Engineer: The target is D-aminoacyl-tRNA deacylase from Deinococcus geothermalis: MRAVLQRVTRATCTVEGRVTGATGPGLLILLGVAPEDTPETAWRLAAKIVKLRVFADETGRMNRSVQDIGGGILSISQFTLYADTRRGNRPGFSGAAAPEHARALYAEFNAALRAQGVAVGEGVFGAHMMLDLTNDGPVTLFLDTAES

The starting binder is a nanobody: QVQLQESGGGLVQPGSSLRLSCAASGFTFSDYNMHWVRQAPGKGPEWVSIISRDGRNTDYATSVKGRFSISRDNPSKTLYLQMNSLRPEDSAVYYCARMIDLDADDLDLWELFPYRGQGTQVTVSS

A model of the two together, with the target as the first chain:
């Protein structure tokens, strides 16, 4: 499972001119699902993300989590995080899960975040989504559950 | 010590409503967020809903959002789940649960919710 995290002051997802999900101060998450991912993979990653200390404390140091600030998450399914460009300029996506498995694990990941008490906005799985965000920092992290 | 007892399950037709109750004892109920977790036969556990300790914040799994409503009454130490527009896929044993600290290495959903009752069976069938 791969995630790109962006620290935001605001993020919004729009599909066909309608807002589907939003957050204020918190994280935008782009989530990619691999064929081998399980519900346990999703819960492990969600638990790590809500504890990441990427928000400033009173001294300006990154000592606060999204939970500590009472922040929200905008969670977006993004299979293109499994892009393979090693074989030319046209990306391959064979490392990404089939749509049904990806949809199920995206739902599982969002449930795991919500079970931590974090407010979660969603996109629309498989739709053409427009993301409007302010990256605060910038702070951007890449996480891959296959890496040790 | 911690005791949770679910009730209100039953056999109902699709589109019906049920209200589940959970009686809590052996801990300061108002100090804890409370959850519902369910398990269908032959499937893994599924998180359903959370309510904050003061009852002001709620959230739901995407599969039940808009149909289920969680509530609590702190004076009576009771948790509720109002289930509307029930579907066959909602058929499961429903557990009232309290989550442990997520700094633990265990990531099995049941290990995250060691404080739970015996469950109440909900069956949605024609």
């Amino acid at each position: 499972m791969r995630a790109v995290l962006q620290r935001v002051t605001r993020a919004t997802c729009t599909v066909e001119g309608r807002v589907t999900g939003a957050t204020g101060p918190g994280l935008l998450i782009l989530l990619g699902v691999a064929p081998e991912d399980t519900p346990e993979t999703a819960w492990r990653l969600a638990a790590k993300i809500v504890k990441l200390r990427v928000f400033a404390d009173e001294t300006g140091r990154m000592n606060r989590s999204v939970q500590d600030i009472g922040g929200g998450i905008l969670s977006i399914s993004q299979f293109t995080l499994y892009a393979d460009t090693r074989r030319g300029n046209r990306p391959g996506f064979s490392g990404a899960a089939a749509p049904e498995h990806a949809r199920a694990l995206y739902a599982e990941f969002n449930a795991a975040l919500r079970a931590q008490g974090v407010a979660v906005g969603e996109g629309v799985f498989g739709a053409h989504m427009m993301l409007d965000l302010t990256n605060d920092g910038p702070v951007t992290l890449f996480l891959d559950t296959a890496e040790s | 010590q911690v005791q949770l007892q679910e009730s209100g399950g039953g056999l109902v037709q699709p589109g019906s409503s049920l209200r589940l109750s959970c009686a809590a004892s052996g801990f300061t109920f108002s100090d804890y967020n409370m959850h519902w977790v369910r398990q269908a036969p032959g499937k893994g556990p599924e998180w359903v809903s959370i309510i904050s300790r003061d009852g002001r914040n709620t959230d739901y799994a995407t599969s039940v959002k808009g149909r289920f409503s969680i509530s609590r009454d702190n004076p009576s130490k009771t948790l509720y789940l109002q289930m509307n527009s029930l579907r066959p896929e909602d058929s499961a044993v429903y557990y009232c649960a309290r989550m442990i600290d997520l700094d633990a290495d265990d990531l099995d959903l049941w290990e995250l919710f060691p404080y739970r009752g015996q469950g109440t069976q909900v069956t949605v069938s024609s």

How does it sit?

Analyst: Every structure and binding effect here is inferred by computation rather than observed. Numbering is sequential along each chain, with no antibody scheme.

The binder's framework Trp47 lies against the target's helical residues Trp43, Ala111, Arg114 and Ala115. Binder His35 in CDR1 and Met99 in CDR3 also meet target Ala115, while CDR3 Leu109 and Leu112 rest on target Trp43. CDR2 Asp59 forms a salt bridge with target Arg114, which has the like charge of framework Lys65 nearby. Framework Thr62 hydrogen-bonds to target Arg114 and Glu122.

Engineer: With that as the baseline, could the binder changes Tyr32Gln, Arg56Ser and Met99Leu boost binding?

Analyst: No, predicted binding stays level. Positions 32 and 56 have no stable target contact before or after. Leu99 only grazes target Ala115 and Gln116, while binder Asp101 gains a salt bridge to target Lys51, possibly offsetting the looser packing.

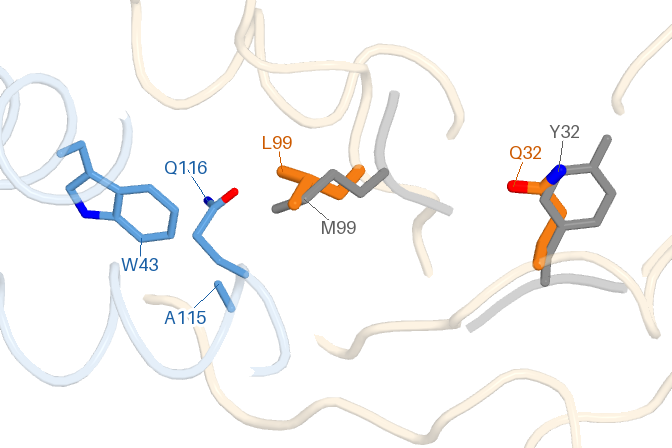
Met99Leu and Tyr32Gln, with old side chains gray, new ones orange, and target Trp43, Ala115 and Gln116 blue. The close-ups each come from a single predicted structure, whose polar contacts are dashed; the text follows the consensus of the predictions, so the two can differ.

Engineer: Compare the Asp59Asn, Leu102Ile and Leu107Lys candidate with the baseline: which binds more tightly?

Analyst: The baseline is predicted to. Asn59 lacks the charge that paired with target Arg114, and the two leucines only brushed target Lys51 and Arg44. The candidate cannot be placed reliably, so the cause stays open.

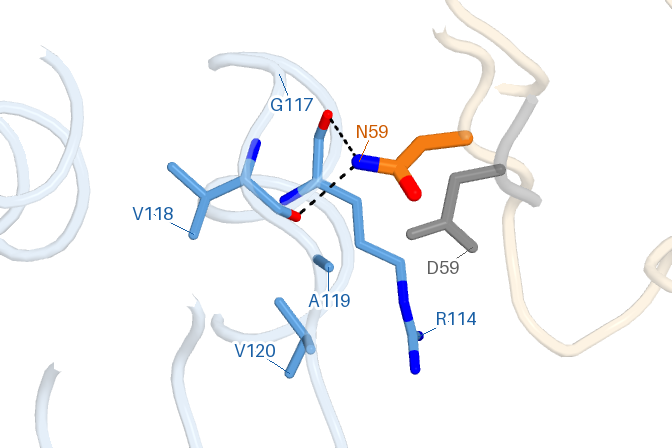
Asp59Asn with target Arg114 and Gly117 through Val120.

Engineer: Tell me whether the Leu102Val and Leu109Ile candidate gains or loses affinity.

Analyst: Neither; predicted affinity is about unchanged. Ile109 keeps leucine's hydrophobic contact with target Trp43, and Val102 gives up only a glancing touch on target Lys51. Binder Thr62 loses its hydrogen bonds, while binder Asp103 settles against that lysine.

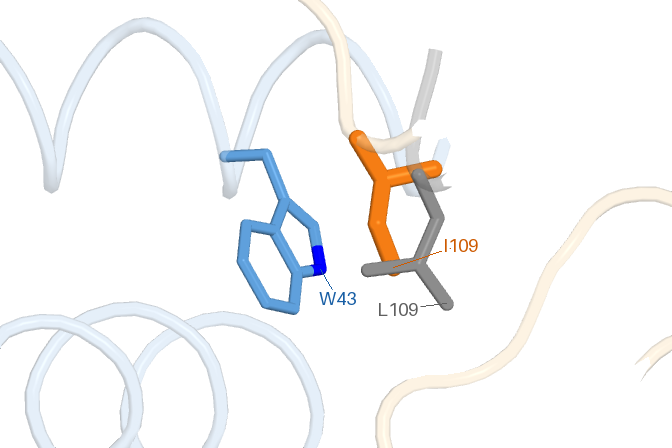
Leu109Ile with target Trp43.

Engineer: Comment on whether Asp59Asn with Asp103Pro favours or disfavours binding.

Analyst: The pair strongly disfavours predicted binding. It removes the charge facing target Arg114 and another near target Lys51, and proline may constrain CDR3. Without a trustworthy pose, neither change can be singled out.

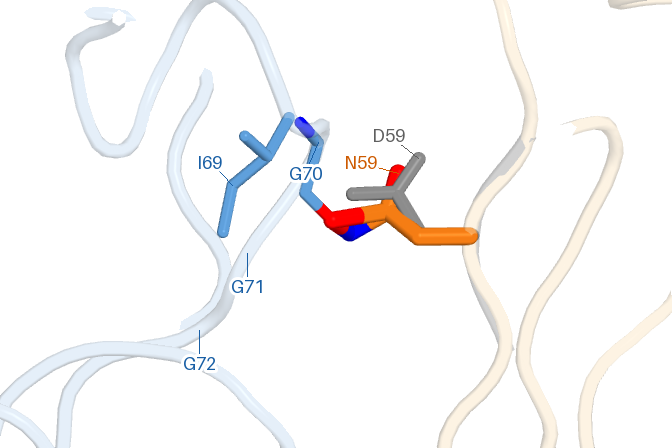
Asp59Asn, with the old binder laid onto the new pose, and target Ile69 through Gly72.

Engineer: Could Ala104Asp, Leu107Lys and Asp108Ser boost binding?

Analyst: Yes, a large boost is predicted, and this becomes the baseline. Positions 104 and 108 had no lasting contact; now Asp104 skims target Arg44 and Ser108 skims target Glu40. Position 107 trades a light touch on that arginine for one on the glutamate.

The loop's charges may suit this helix better, with an acid near the arginine, and a base added and an acid removed near the glutamate. Binder Ile50, Leu102 and Asp106 also gain packing against target Ala115, Ala47 and Arg44, respectively. The credit belongs to the three changes together.

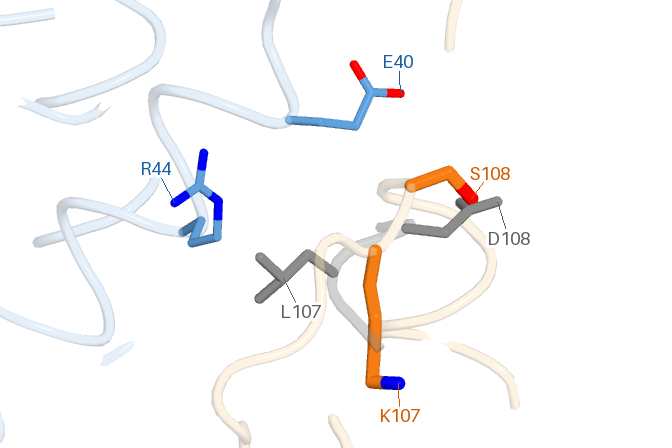
Leu107Lys and Asp108Ser with target Glu40 and Arg44.

Engineer: Which binds more tightly, the Ser52Lys and Leu109Ile candidate or the baseline?

Analyst: The candidate, by prediction, so both changes carry forward. Ser52 made no stable contact, whereas the longer lysine reaches target Gly117 in a loop, lying against it and hydrogen-bonding to its backbone. Position 109 stays on target Trp43. The added reach is a plausible explanation, though it is not isolated.

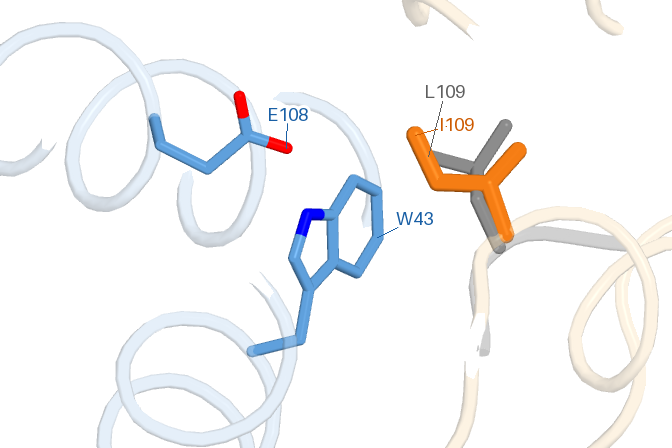
Leu109Ile with target Trp43 and Glu108.

Engineer: Does the His35Phe and Leu112Asp candidate gain or lose affinity?

Analyst: It loses a great deal of predicted affinity. His35 lay against target Ala115 and Leu112 against target Trp43, and no reliable pose emerges for their replacements. A carboxylate is probably a poor substitute for leucine against an aromatic ring, but the larger, nonpolar Phe35 could also contribute.

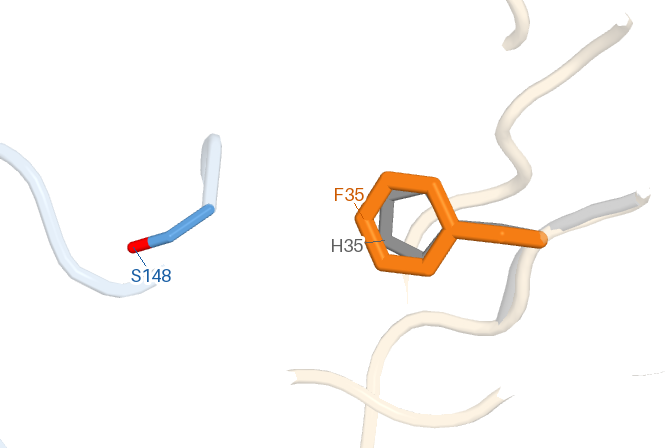
His35Phe, with the old binder laid onto the new pose, and target Ser148.

Engineer: Does Asp59Asn with Asp106Leu favour or disfavour binding?

Analyst: It slightly favours predicted binding and becomes the baseline. Asn59 exchanges the salt bridge for hydrogen bonds to the backbone of target Arg114 and Val118; its amide can donate such bonds, unlike a carboxylate. Binder Lys65 is also no longer close to that arginine.

Leu106 gives up a salt bridge to target Arg44 but stays against target Glu40, perhaps relieving repulsion between two acids. Binder Ile109 adds packing against target Pro39 and Glu40, plus a backbone hydrogen bond to the latter. The earlier losses involving Asn59 may therefore reflect the accompanying changes or the older baseline.

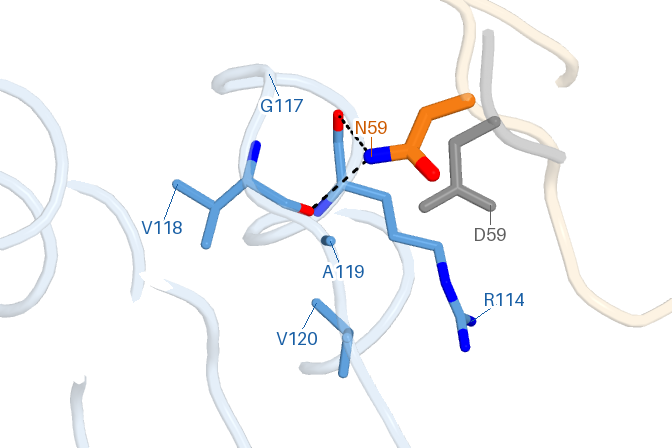
Asp59Asn beside target Arg114, Gly117 and Val118.

Engineer: Could Asp104Ala and Leu112Met strengthen binding?

Analyst: No, binding is expected to stay level. Position 104 bonds to target Arg44 through its backbone, which alanine preserves, and methionine keeps a hydrophobic side chain on target Trp43. Binder Asp105 gains a salt bridge to that arginine, possibly standing in for the removed acid.

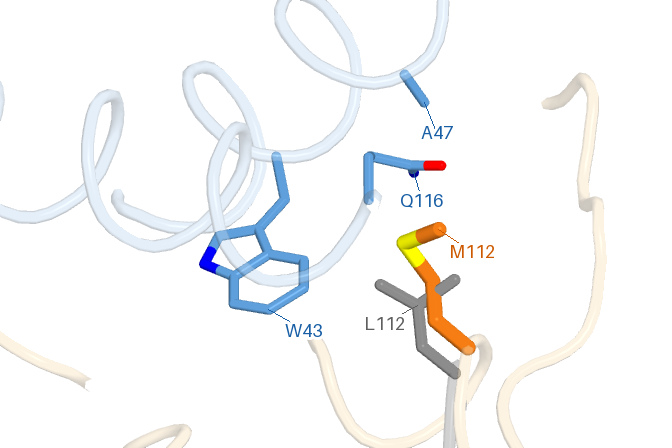
Leu112Met with target Trp43, Ala47 and Gln116.

Engineer: Compare Lys52Val, Asn59Tyr and Ile109Lys together with the baseline: which binds more tightly?

Analyst: Neither; the predictions look equivalent. Val52 loses target Gly117, while Tyr59 replaces hydrogen bonds with packing across target Arg114 and Gly117 through Ala119. Lys109 still lies on target Trp43, presumably through its hydrocarbon stem, and forms a salt bridge with target Glu108. Gains and losses may cancel.

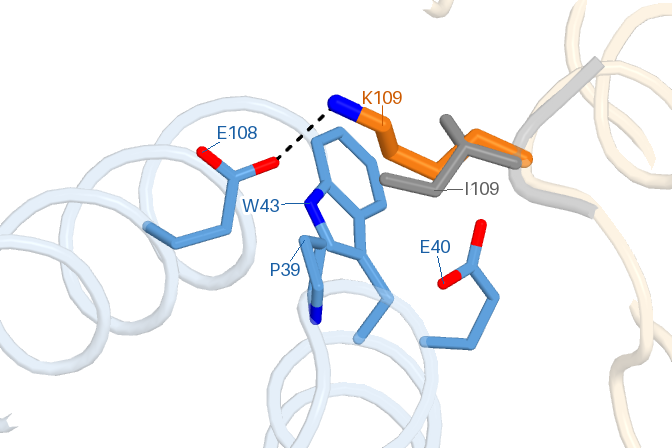
Ile109Lys with target Pro39, Glu40, Trp43 and Glu108.

Engineer: Tell me whether Asp101Tyr with Leu102Tyr gains or loses affinity.

Analyst: It loses predicted affinity. Tyr101 rests against target Lys51, which aspartate hardly reached, but Tyr102 loses leucine's packing on target Arg44. Adjacent rings may fit this loop poorly, even though binder Asp105 gains a salt bridge to the arginine.

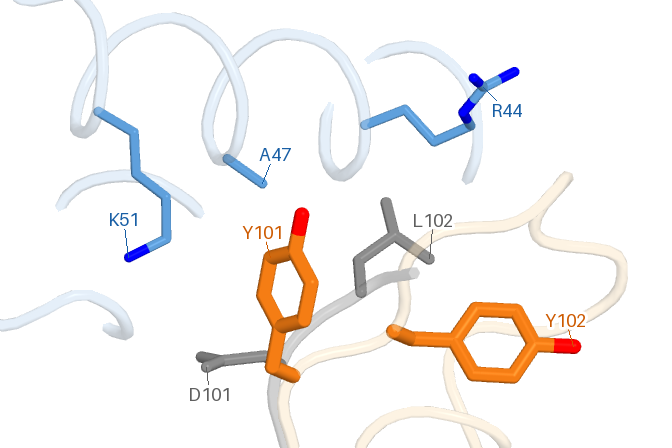
Asp101Tyr and Leu102Tyr with target Arg44, Ala47 and Lys51.

Engineer: Comment on whether Asp104Ala with Leu106Asp favours or disfavours binding.

Analyst: It disfavours modelled binding. Asp106 recovers the salt bridge to target Arg44 but puts negative charge beside target Glu40. Ala104 loses the backbone bond, and binder Ile109 loses target Pro39 and Glu40. Since Asp104Ala is tolerated alongside Leu112Met, Asp106 is the likelier cause.

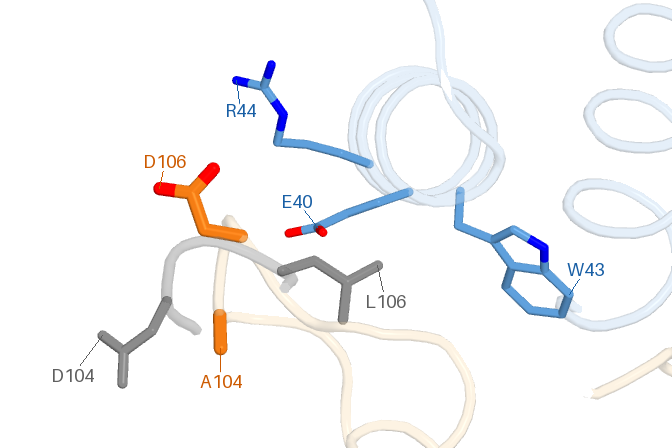
Leu106Asp and Asp104Ala with target Glu40, Trp43 and Arg44.

Engineer: Could Arg56Ser and Met99Leu boost binding on this baseline?

Analyst: No, computed binding stays level. Position 56 remains out of stable contact, and either side chain at 99 only skirts target Trp43, Ala115 and Gln116. Binder Lys52 lets go of target Gly117, while binder Asp105 pairs with target Arg44.

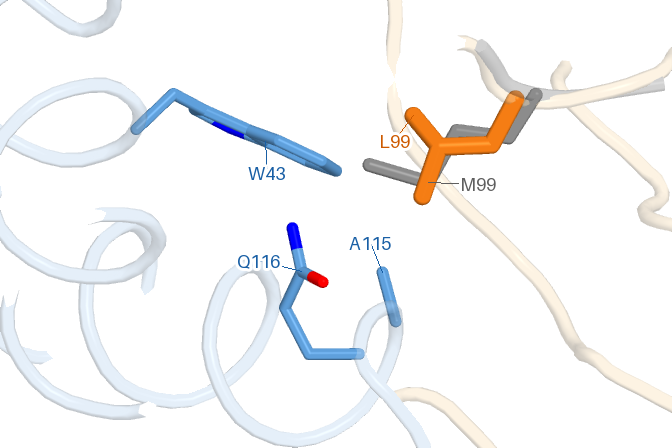
Met99Leu with target Trp43, Ala115 and Gln116.

Engineer: Set His35Tyr, Asp105Gln and Lys107Asn against the baseline: which design binds more tightly?

Analyst: The baseline, according to the prediction. Tyr35 swaps packing on target Ala115 for a hydrogen bond to its backbone. Gln105 now brushes target Arg44, and position 107 stays marginal at target Glu40. Binder Lys52 and Thr62 lose their bonds to target Gly117 and Arg114, respectively. A larger ring at 35 may shift the binder, which would fit the Phe35 result, though neither is isolated.

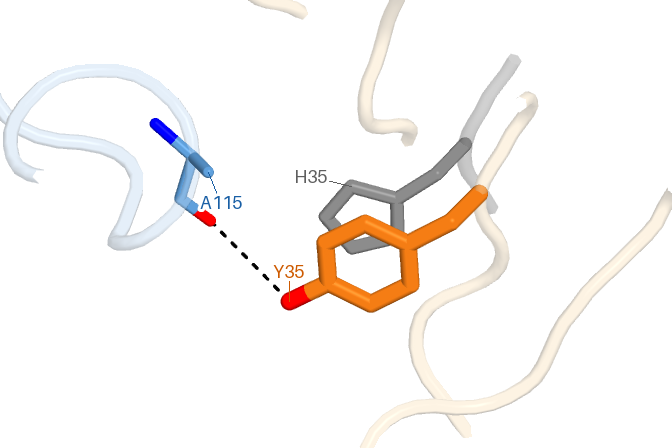
His35Tyr with target Ala115.

Engineer: Does the Leu106Asp, Lys107Leu and Ile109Leu candidate gain or lose affinity?

Analyst: It is predicted to lose affinity. Asp106 again pairs with target Arg44, but Leu109 keeps only target Trp43, losing Pro39 and Glu40. Leu107 grazes that glutamate as lysine did. Adding an acid and removing a base beside it probably worsens the charge match.

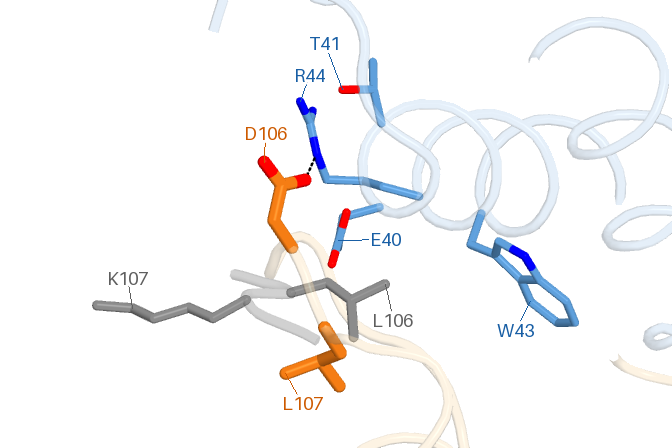
Leu106Asp and Lys107Leu with target Glu40, Thr41, Trp43 and Arg44.

Engineer: Does Lys52Leu with Arg53Lys favour or disfavour binding?

Analyst: It does neither in the prediction. Leucine cannot make lysine's hydrogen bond and scarcely reaches target Gly117, while position 53 stays out of contact. Binder Ile50 now meets that glycine and binder Leu106 meets target Trp43, which may compensate.

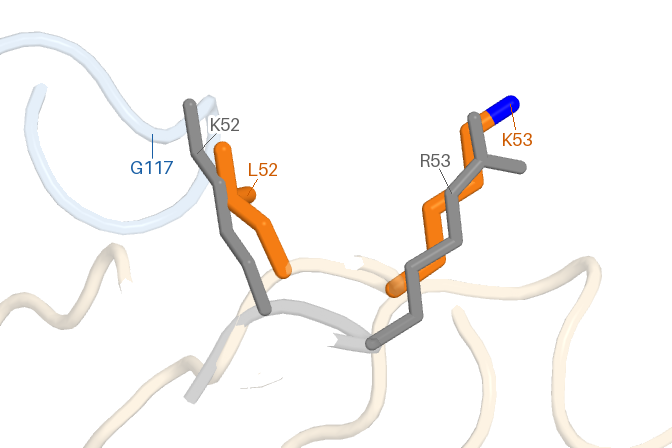
Lys52Leu and Arg53Lys with target Gly117.

Engineer: Could Asn59Asp and Leu106Lys boost binding?

Analyst: No, they are expected to reduce it. Asp59 regains the salt bridge to target Arg114 but loses the backbone bonds, and binder Lys65 again lies near that arginine. Lys106 makes only faint contact with target Glu40 and Arg44, and binder Ile109 loses target Pro39 and Glu40. This suggests that packing at 106 matters more than an opposite charge.

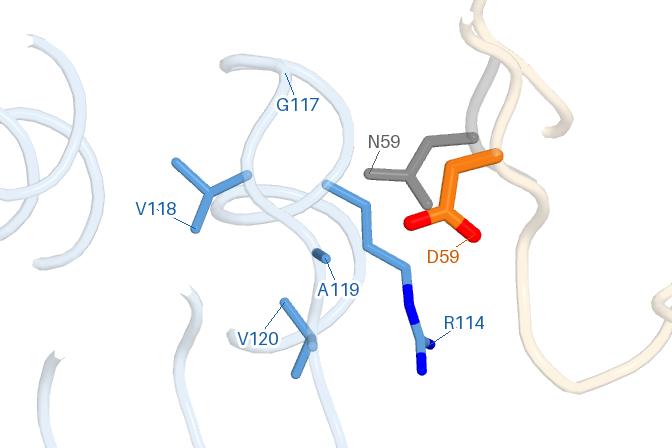
Asn59Asp with target Arg114 and Gly117 through Val120.

Engineer: Compare the Leu106Ile and Lys107Arg candidate with the baseline: which is tighter?

Analyst: Neither; they are modelled as equivalent. Both changes conserve the chemistry near target Glu40, with Ile106 against it and Arg107 a lightly touching positive charge. Binder Asp103 and Asp105 gain salt bridges to target Lys51 and Arg44, while binder Lys52 loses its hydrogen bond.

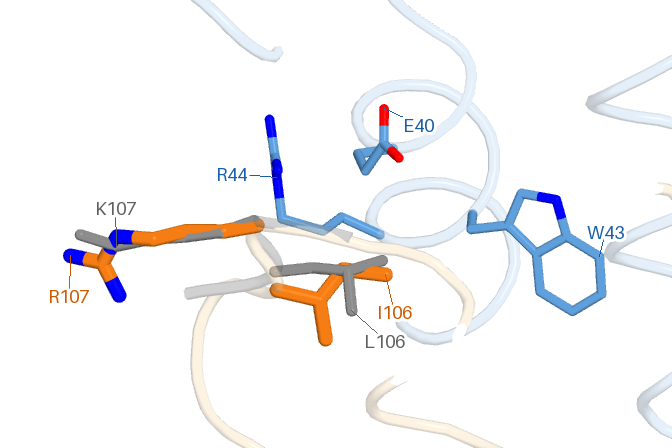
Leu106Ile and Lys107Arg with target Glu40, Trp43 and Arg44.

Engineer: Tell me whether Met99Tyr with Asp101Trp gains or loses affinity.

Analyst: It loses computed affinity. Both old side chains were peripheral. Tyr99 now hydrogen-bonds to target Gln116, and Trp101 lies against target Ala47 and Lys51, bonding to the alanine's backbone. These added contacts do not explain the loss.

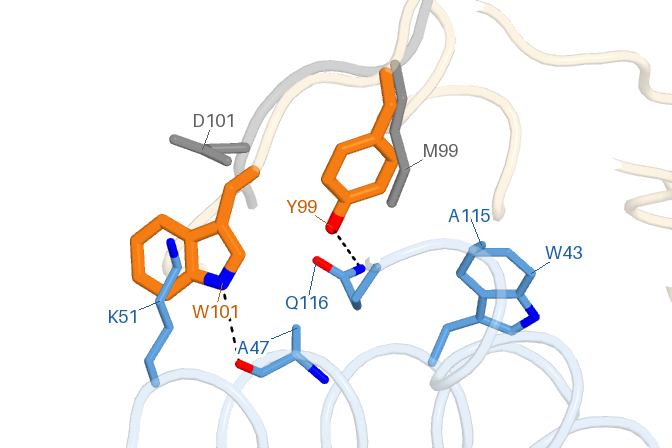
Met99Tyr and Asp101Trp with target Trp43, Ala47, Lys51, Ala115 and Gln116.

Engineer: Which design ranks best overall?

Analyst: The one carrying Ser52Lys, Asp59Asn, Ala104Asp, Asp106Leu, Leu107Lys, Asp108Ser and Leu109Ile. It has a confidently modelled interface and is predicted to bind far better than the start: QVQLQESGGGLVQPGSSLRLSCAASGFTFSDYNMHWVRQAPGKGPEWVSIIKRDGRNTNYATSVKGRFSISRDNPSKTLYLQMNSLRPEDSAVYYCARMIDLDDDLKSIWELFPYRGQGTQVTVSS

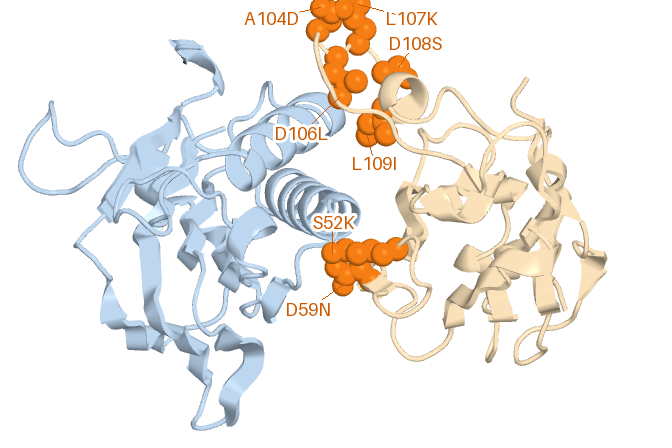
The whole final complex, with the target pale blue, the binder pale orange and side chains that differ from the start as orange spheres.

Engineer: What does this target want from a binder?

Analyst: The predictions favour a packed core, with binder Trp47 and His35 against target Ala115, and binder Trp47, Ile109, Leu112 and Phe113 around target Trp43. Positions 109 and 112 appear to need hydrocarbon surface but accept different shapes.

Near target Glu40 and Arg44, they favour leucine or isoleucine at binder 106, a base at 107 and neutral serine at 108, with binder Leu102 and the backbone at 104 meeting the arginine. Along target Arg114 through Val118, binder Lys52 and Asn59 supply hydrogen bonds to the backbone, although other packing can apparently substitute.

They disfavour candidates with an acid at binder 112, either charge at 106, larger rings at 35, or paired aromatic changes among 99, 101 and 102. Because the changes come in groups, each preference is an inference, and an extra salt bridge or contact does not by itself mean tighter predicted binding.